# Substitutions at a nanobody interface with ribonuclease VapC

The nanobody covered a largely helical surface of ribonuclease VapC, where exposed isoleucine, alanine and leucine side chains lay among glutamates and accessible backbone groups.

Target sequence: MRLFVDTSIFVDCLRREVVNSSRLFLESLIADNTGFTSAIAVAELSVGVHLSKRKDALDKTLELISLVEVIDINKDVAVEGGKIYSGLVKKGETIELNDCLISATSISQGVNKIVTRNVNHFERIKEIEVFTPEDLGY

Starting nanobody sequence: EVQLVESGGGLVQPGGSLTLSCAASGFTGDPIVMAWYRQAPGKKRELVAYIFFFGLISYMKSVKGRFTISRDNAKNSVYLQMNSLRAEDTAVYYCAARFAPPRRLYWGQGTLVTVSS

A model of the two together, with the target as the first chain:
């Protein structure tokens, strides 16, 4: 299955007490599923890495990110992210711009299945299907 | 051409030990993950253990504490030390090398491990 992986799933695997369903899901990207993420998600993970006092935080984070294809943000994707954000503002359903950019990246790649802990945010975007690792059987 | 060749399988008594080896050749660049999978007759293939290039390791629950994965990055080789073997460990064991996308996953041919009294 081709799946877009949000920041929150990587965070689950980088915390002291690893969330097991997220770990099993990321393990599935070795041989069973094909994973993608946005450069926006990488930027969010980079913030956590550079606030960390652990010397190996960058290397471990980059190892997990290496399981997925990282998709860059171009102008067309950025414009689409802004459109998604503004549409949600008009409905009184605002979510973070970064979630809109991640969703726009997913849509641009034809990978409309997003795996995340932030279901309430991403489910507001009708072009995508939203899953937790548990929803996929992990 | 990338090739993975497993060795070290065989017949062993319950409680015994084996070391599996996987020798890789023809790699351009380094695999991000090397892994051992196993498949018992009539069962789905399952992930046994994996090791990342910089040393992140994990094991399936039933083998944790009995099996040890290790990796020699200079040789692009991965090893599985199997101790305290049980009948349920009987399977064909496969080595896998995962490169960063979009490069493909590579599989070895498999090596048979039989644990029987």
């Amino acid at each position: 299955m081709r799946l877009f992986v949000d920041t929150s799933i990587f965070v689950d695997c980088l915390r002291r007490e690893v969330v097991n369903s997220s770990r099993l899901f990321l393990e599935s990207l070795i041989a069973d599923n094909t994973g993608f993420t946005s450069a926006i998600a990488v930027a969010e993970l980079s913030v956590g890495v550079h606030l960390s006092k652990r010397k190996d935080a960058l290397d471990k984070t980059l190892e997990l990110i290496s399981l997925v294809e990282v998709i860059d943000i171009n102008k067309d994707v950025a414009v689409e992210g802004g459109k998604i954000y503004s549409g949600l503002v008009k409905k009184g359903e605002t979510i973070e711009l970064n979630d809109c950019l991640i969703s726009a990246t997913s849509i641009s790649q034809g990978v409309n299945k997003i795996v995340t802990r932030n279901v309430n945010h991403f489910e507001r975007i009708k072009e995508i299907e939203v899953f937790t690792p548990e929803d996929l059987g992990y | 051409e990338v090739q993975l060749v497993e060795s070290g399988g065989g017949l062993v008594q319950p409680g015994g030990s084996l070391t599996l080896s996987c020798a890789a050749s023809g790699f351009t660049g380094d695999p991000i993950v090397m892994a051992w999978y196993r498949q018992a007759p009539g069962k789905k293939r399952e992930l046994v253990a994996y090791i990342f290039f910089f040393g992140l390791i994990s094991y399936m629950k039933s083998v944790k504490g009995r099996f040890t994965i290790s990796r020699d990055n200079a040789k692009n080789s991965v090893y599985l030390q199997m101790n305290s073997l049980r009948a349920e460990d009987t399977a064909v064991y496969y080595c896998a090398a995962r490169f960063a996308p979009p490069r493909r996953l590579y599989w070895g041919q498999g090596t048979l491990v039989t644990v029987s009294s």

All structures and effects on binding came from computational prediction, not measurement. Residues were numbered sequentially along each chain, without an antibody scheme. Each variant was made from, and compared with, the best design so far, termed the template.

## CDR1 and CDR2 against the helices

Y50F/F52I was predicted to impair binding severely. In the template, binder Tyr50 hydrogen-bonded to target Glu27 and lay against Ile30, while binder Phe52 covered target Glu63 and Leu67. The variant could not be placed reliably; loss of the hydroxyl, the Phe52 ring or both may have been responsible.

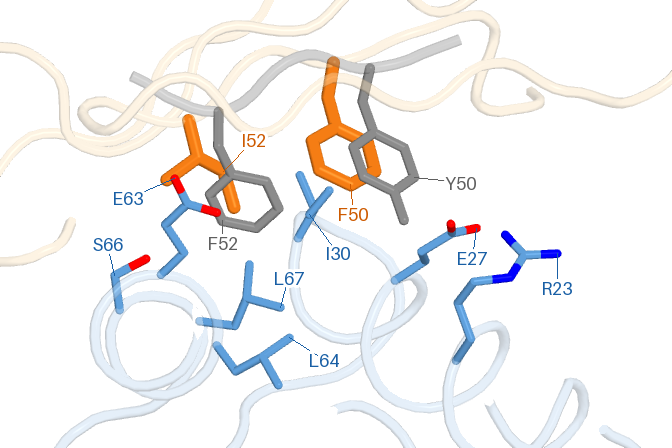
Y50F/F52I near target Glu27, Ile30, Glu63 and Leu67, with old side chains in gray, new ones in orange and target residues in blue. Throughout, dashed lines are the polar contacts of just the one model drawn; the discussion ignores those that don't recur across predictions.

I32N/L56M was predicted to improve binding and became the template. Binder Ile32 had rested against target Ser66 and Leu67, whereas Asn32 hydrogen-bonded to the side chain and backbone of Ser66. Binder Met56 settled onto target Glu63 and Leu64, which leucine had only grazed. Binder Arg98 also gained bonds to the backbone of target Ser66 and Leu67, although binder Pro101 left Leu67. Either substitution could have supplied the benefit.

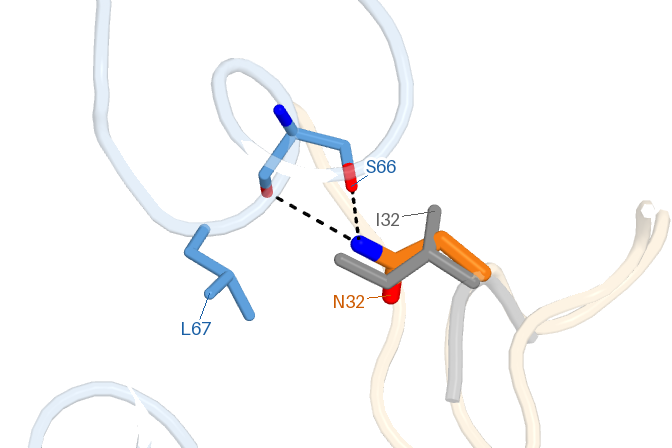
I32N beside target Ser66 and Leu67.

## CDR3 and the target backbone

The N32L/R103L variant was predicted to bind far more weakly. Binder Leu32 still touched target Ser66, but without hydrogen bonds. Binder Arg103 had bonded to target Thr34 and the Asn33 backbone, whereas leucine lay against Val68. Binder Arg98 also lost its bonds to target Ser66 and Leu67. New backbone bonds from CDR2 to target Glu63 apparently did not compensate.

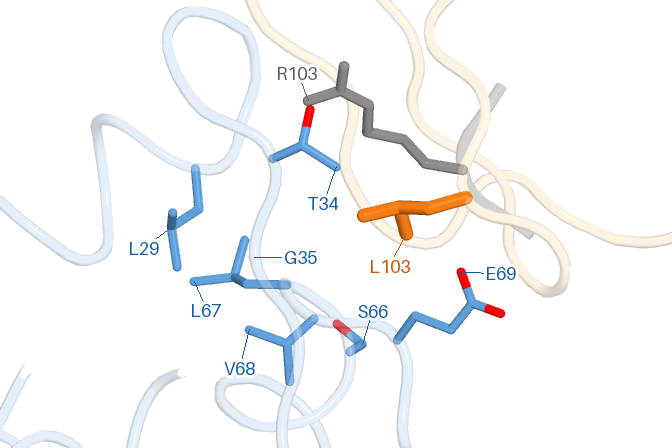
R103L near target Thr34 and Val68.

For R98Q/L105W, much weaker binding was predicted, and no dependable pose emerged. Binder Arg98 had bonded to the backbone of target Leu29, Ile30, Ser66 and Leu67, and binder Leu105 had contacted target Ala31. The shorter, neutral glutamine probably could not span those carbonyls, although crowding by tryptophan was also possible.

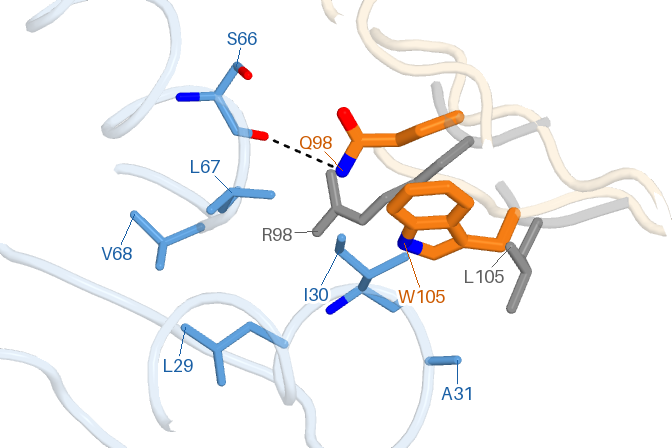
R98Q/L105W with target Leu29, Ile30, Ala31, Ser66 and Leu67.

## The hydrophobic patch and flanking glutamates

V33I/Y50R was predicted to leave binding about unchanged and was not retained. Binder Ile33 reached target Ile30 and Leu67 more fully than valine, and binder Arg50 replaced tyrosine's hydrogen bond to target Glu27 with a salt bridge. Any gain may have been offset by binder Asn32 losing its close fit and backbone bond to target Ser66.

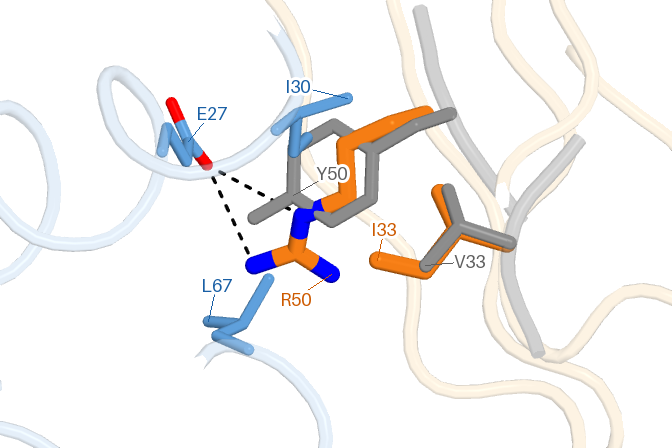
V33I/Y50R facing target Glu27, Ile30 and Leu67.

F52H/R103L was predicted to impair binding greatly. Binder His52 stayed against target Glu63 and bonded to Ser66, but lacked phenylalanine's contact with Leu67. Binder Leu103 touched target Thr34 without arginine's hydrogen bonds, and binder Met56 left target Leu64. A polar ring may have suited this hydrophobic patch poorly, though its effect was not isolated.

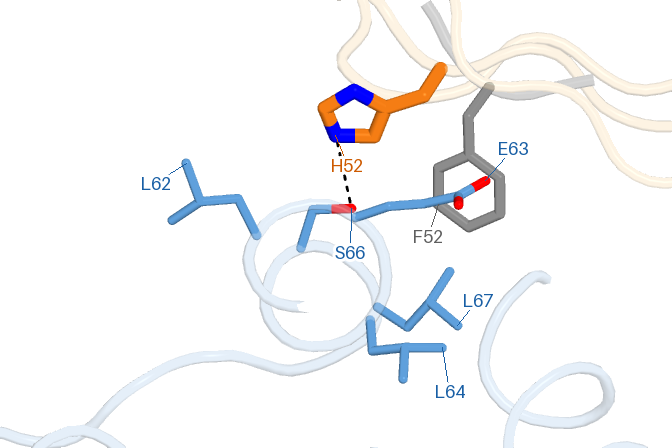
F52H near target Glu63, Ser66 and Leu67.

With N32P/F52L, the nanobody was predicted to bind much more weakly. Binder Leu52 preserved the contacts with target Glu63 and Leu67, but binder Pro32 made no stable contact. Binder Arg98 exchanged its backbone partners, target Ser66 and Leu67, for Asn33. Proline cannot donate hydrogen bonds and may also have distorted CDR1.

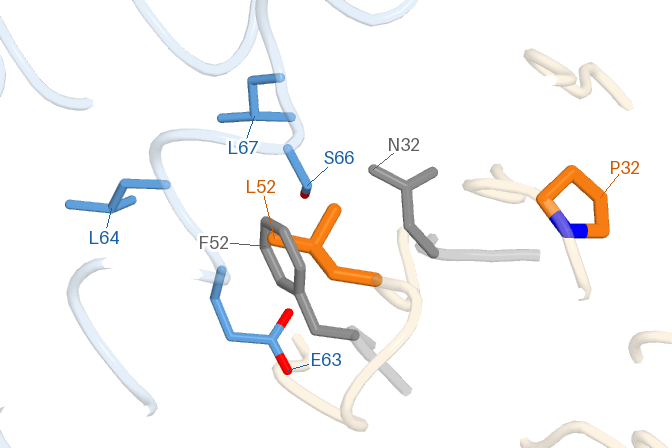
N32P/F52L with target Glu63, Ser66 and Leu67.

## CDR3 at the strand edge

F53Y/R103W was predicted to impair binding. Binder residue 53 only brushed target Glu63 with either ring. Binder Trp103 gave up arginine's bonds to target Asn33 and Thr34, instead lying against Val68 and Glu69 and bonding to the Val68 backbone. These contacts did not clearly explain the decline.

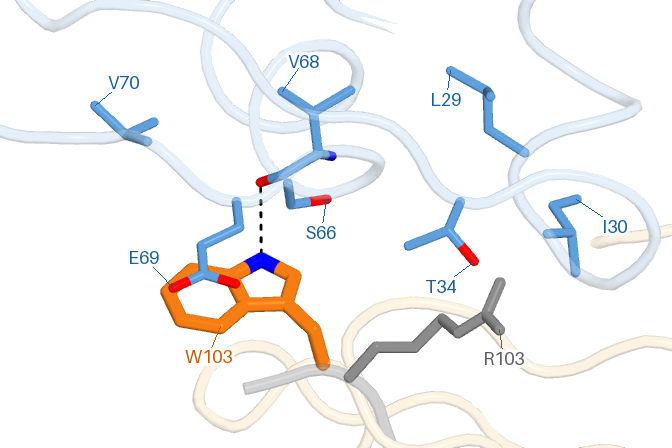
R103W near target Thr34, Val68 and Glu69.

The R98K/R103P variant was predicted to bind about as tightly as the template, which was kept. Binder Lys98 preserved the bonds to the backbone of target Leu29, Ile30 and Leu67, though not Ser66, suggesting that another long cation could serve. Binder Pro103 traded arginine's hydrogen bonds for contact with target Val68 and Glu69. New contacts from binder Met56 and Ala100 to target Lys60 and Ser66, respectively, may have helped balance the losses.

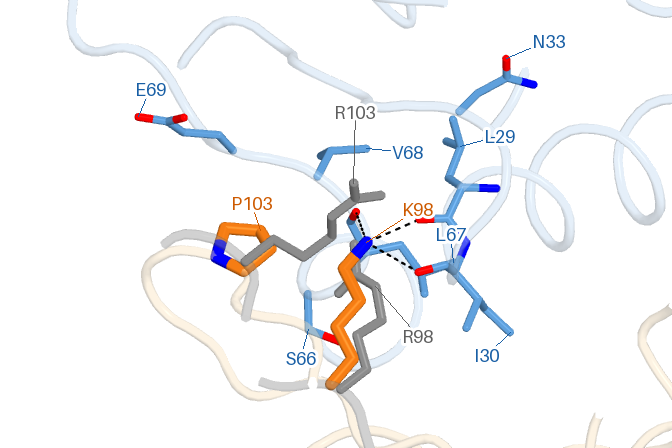
R98K/R103P with target Leu29, Ile30, Leu67, Val68 and Glu69.

## The surface around target Ile30 and Ser66

N32D/Y50R was predicted to impair binding sharply, leaving the pose uncertain. In the template, binder Asn32 and Tyr50 had bonded to target Ser66 and Glu27, respectively. Because Y50R was tolerated alongside V33I, aspartate was the likelier cause: its carboxylate cannot donate a hydrogen bond and would approach an acidic surface.

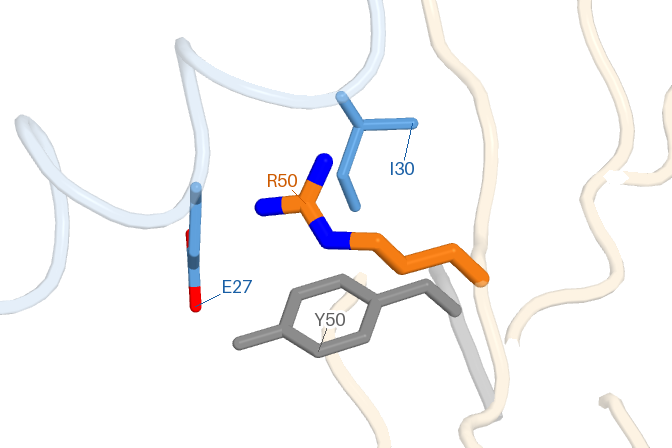
Y50R beside target Glu27 and Ile30.

Far weaker binding was predicted for V33Y/M56K, which had no reliable placement. Binder Val33 had lightly touched target Ile30 and Leu67, in a space that accepted isoleucine but perhaps not tyrosine. Lysine also introduced a charge where binder Met56 had met target Glu63 and the nonpolar Leu64.

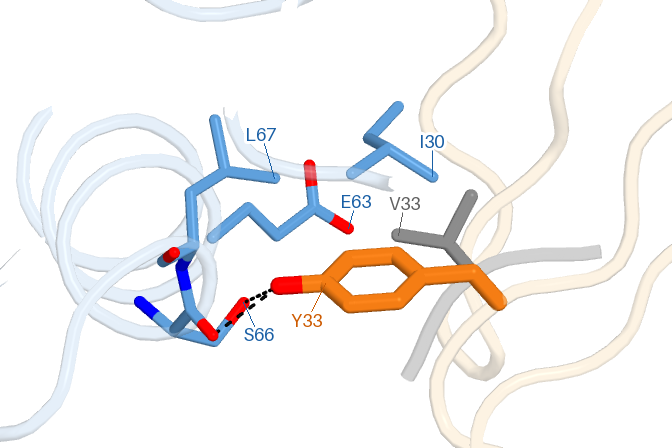
V33Y among target Ile30, Glu63, Ser66 and Leu67.

## The margins of the interface

R103L/R104E was predicted to weaken binding. Binder Leu103 made no lasting contact in place of arginine's bonds to target Asn33 and Thr34. Binder residue 104 had no stable contact before or after, but the shift toward negative charge may have been unfavorable near the target's carboxylates.

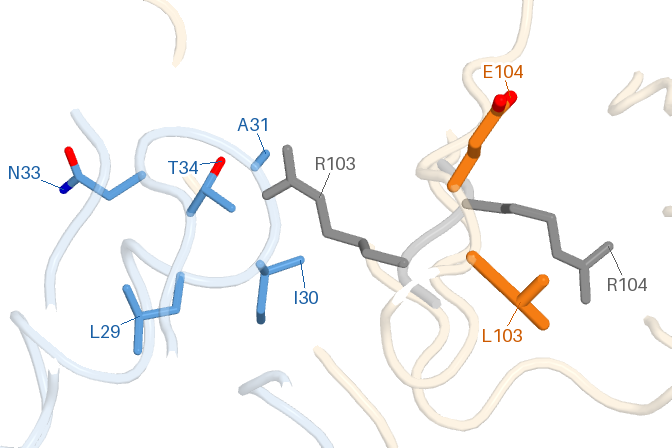
R103L/R104E near target Asn33 and Thr34.

The F54L/S58N variant was predicted to bind more tightly and became the template. Binder Leu54 kept phenylalanine's contact and backbone hydrogen bond with target Glu63 and also reached Asp59. The backbones of binder Gly55 and Met56 now bonded to Glu63 too. Binder Asn58 lost serine's bond to target Glu27 and only skimmed it and Arg23. CDR2 may have seated better, although similar backbone bonds had not rescued earlier variants and the substitutions were not tested separately.

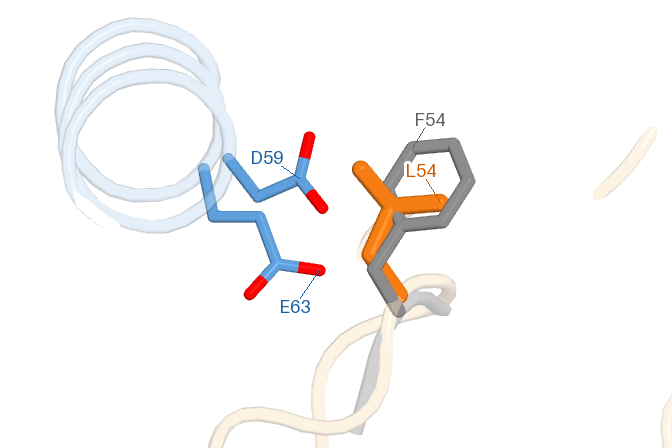
F54L beside target Asp59 and Glu63.

N32Q/N58Y was predicted to impair binding severely. Binder Gln32 touched target Ser66 without asparagine's hydrogen bonds, suggesting that the longer side chain misplaced the amide. Binder Tyr58 made fuller contact with target Arg23, but binder Arg103 lost its bonds to the backbone of target Leu29 and Asn33.

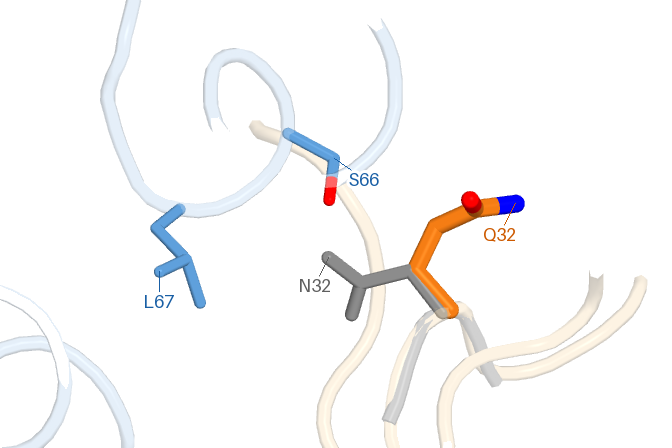
N32Q beside target Ser66 and Leu67.

With P101G/R104E, the nanobody was predicted to bind more weakly. Binder Pro101 had rested on target Val68 and Glu69, whereas glycine made no steady contact, and binder residue 104 remained unengaged. Binder Tyr37 gained contact with target Ala31, but binder Arg98 lost its bond to target Leu29. A looser CDR3, the charge reversal or both could have contributed.

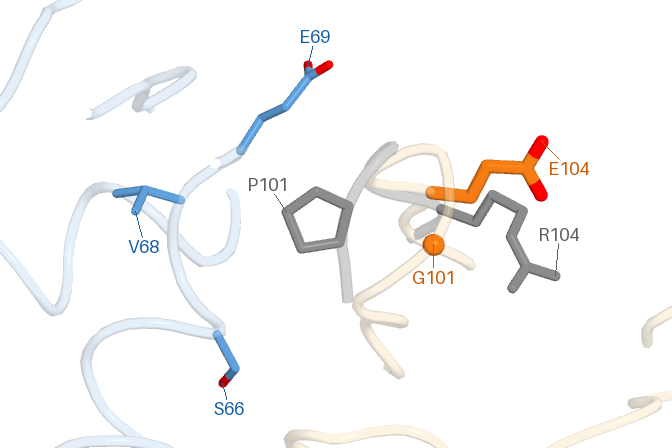
P101G/R104E near target Ser66, Val68 and Glu69.

## The interface as a whole

The best design carried I32N/F54L/L56M/S58N. It was predicted to bind far more tightly than the starting nanobody, through a confidently modelled interface.

Final sequence: EVQLVESGGGLVQPGGSLTLSCAASGFTGDPNVMAWYRQAPGKKRELVAYIFFLGMINYMKSVKGRFTISRDNAKNSVYLQMNSLRAEDTAVYYCAARFAPPRRLYWGQGTLVTVSS

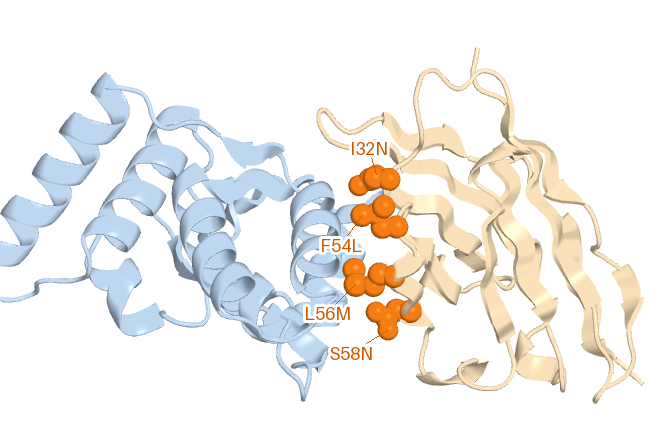
The final complex, with the target in pale blue, the binder in pale orange and side chains differing from the start as orange spheres.

The predictions favored a binder that covered the hydrophobic patch and hydrogen-bonded around it. Aromatic Phe52 and flexible, nonpolar Met56 covered target Leu67 and Leu64, respectively, while small Val33 met target Ile30, and Leu105 and Trp107 met target Ala31. The favored polar features were a short amide at binder position 32 for target Ser66, a long cation at 98 for the target's backbone carbonyls, a donor at 50 for target Glu27, and the backbone of residues 54 to 56 for target Glu63. At the edges, binder Pro101 contacted target Val68 and Glu69, and binder Arg45 paired with target Asp32.

Because substitutions came in pairs, individual liabilities remained inferences. The predictions disfavored variants that replaced binder Asn32, Phe52 or Pro101, removed the donor at 50 or the charge at 98, or placed tyrosine at 33, lysine at 56, leucine or tryptophan at 103, or glutamate at 104.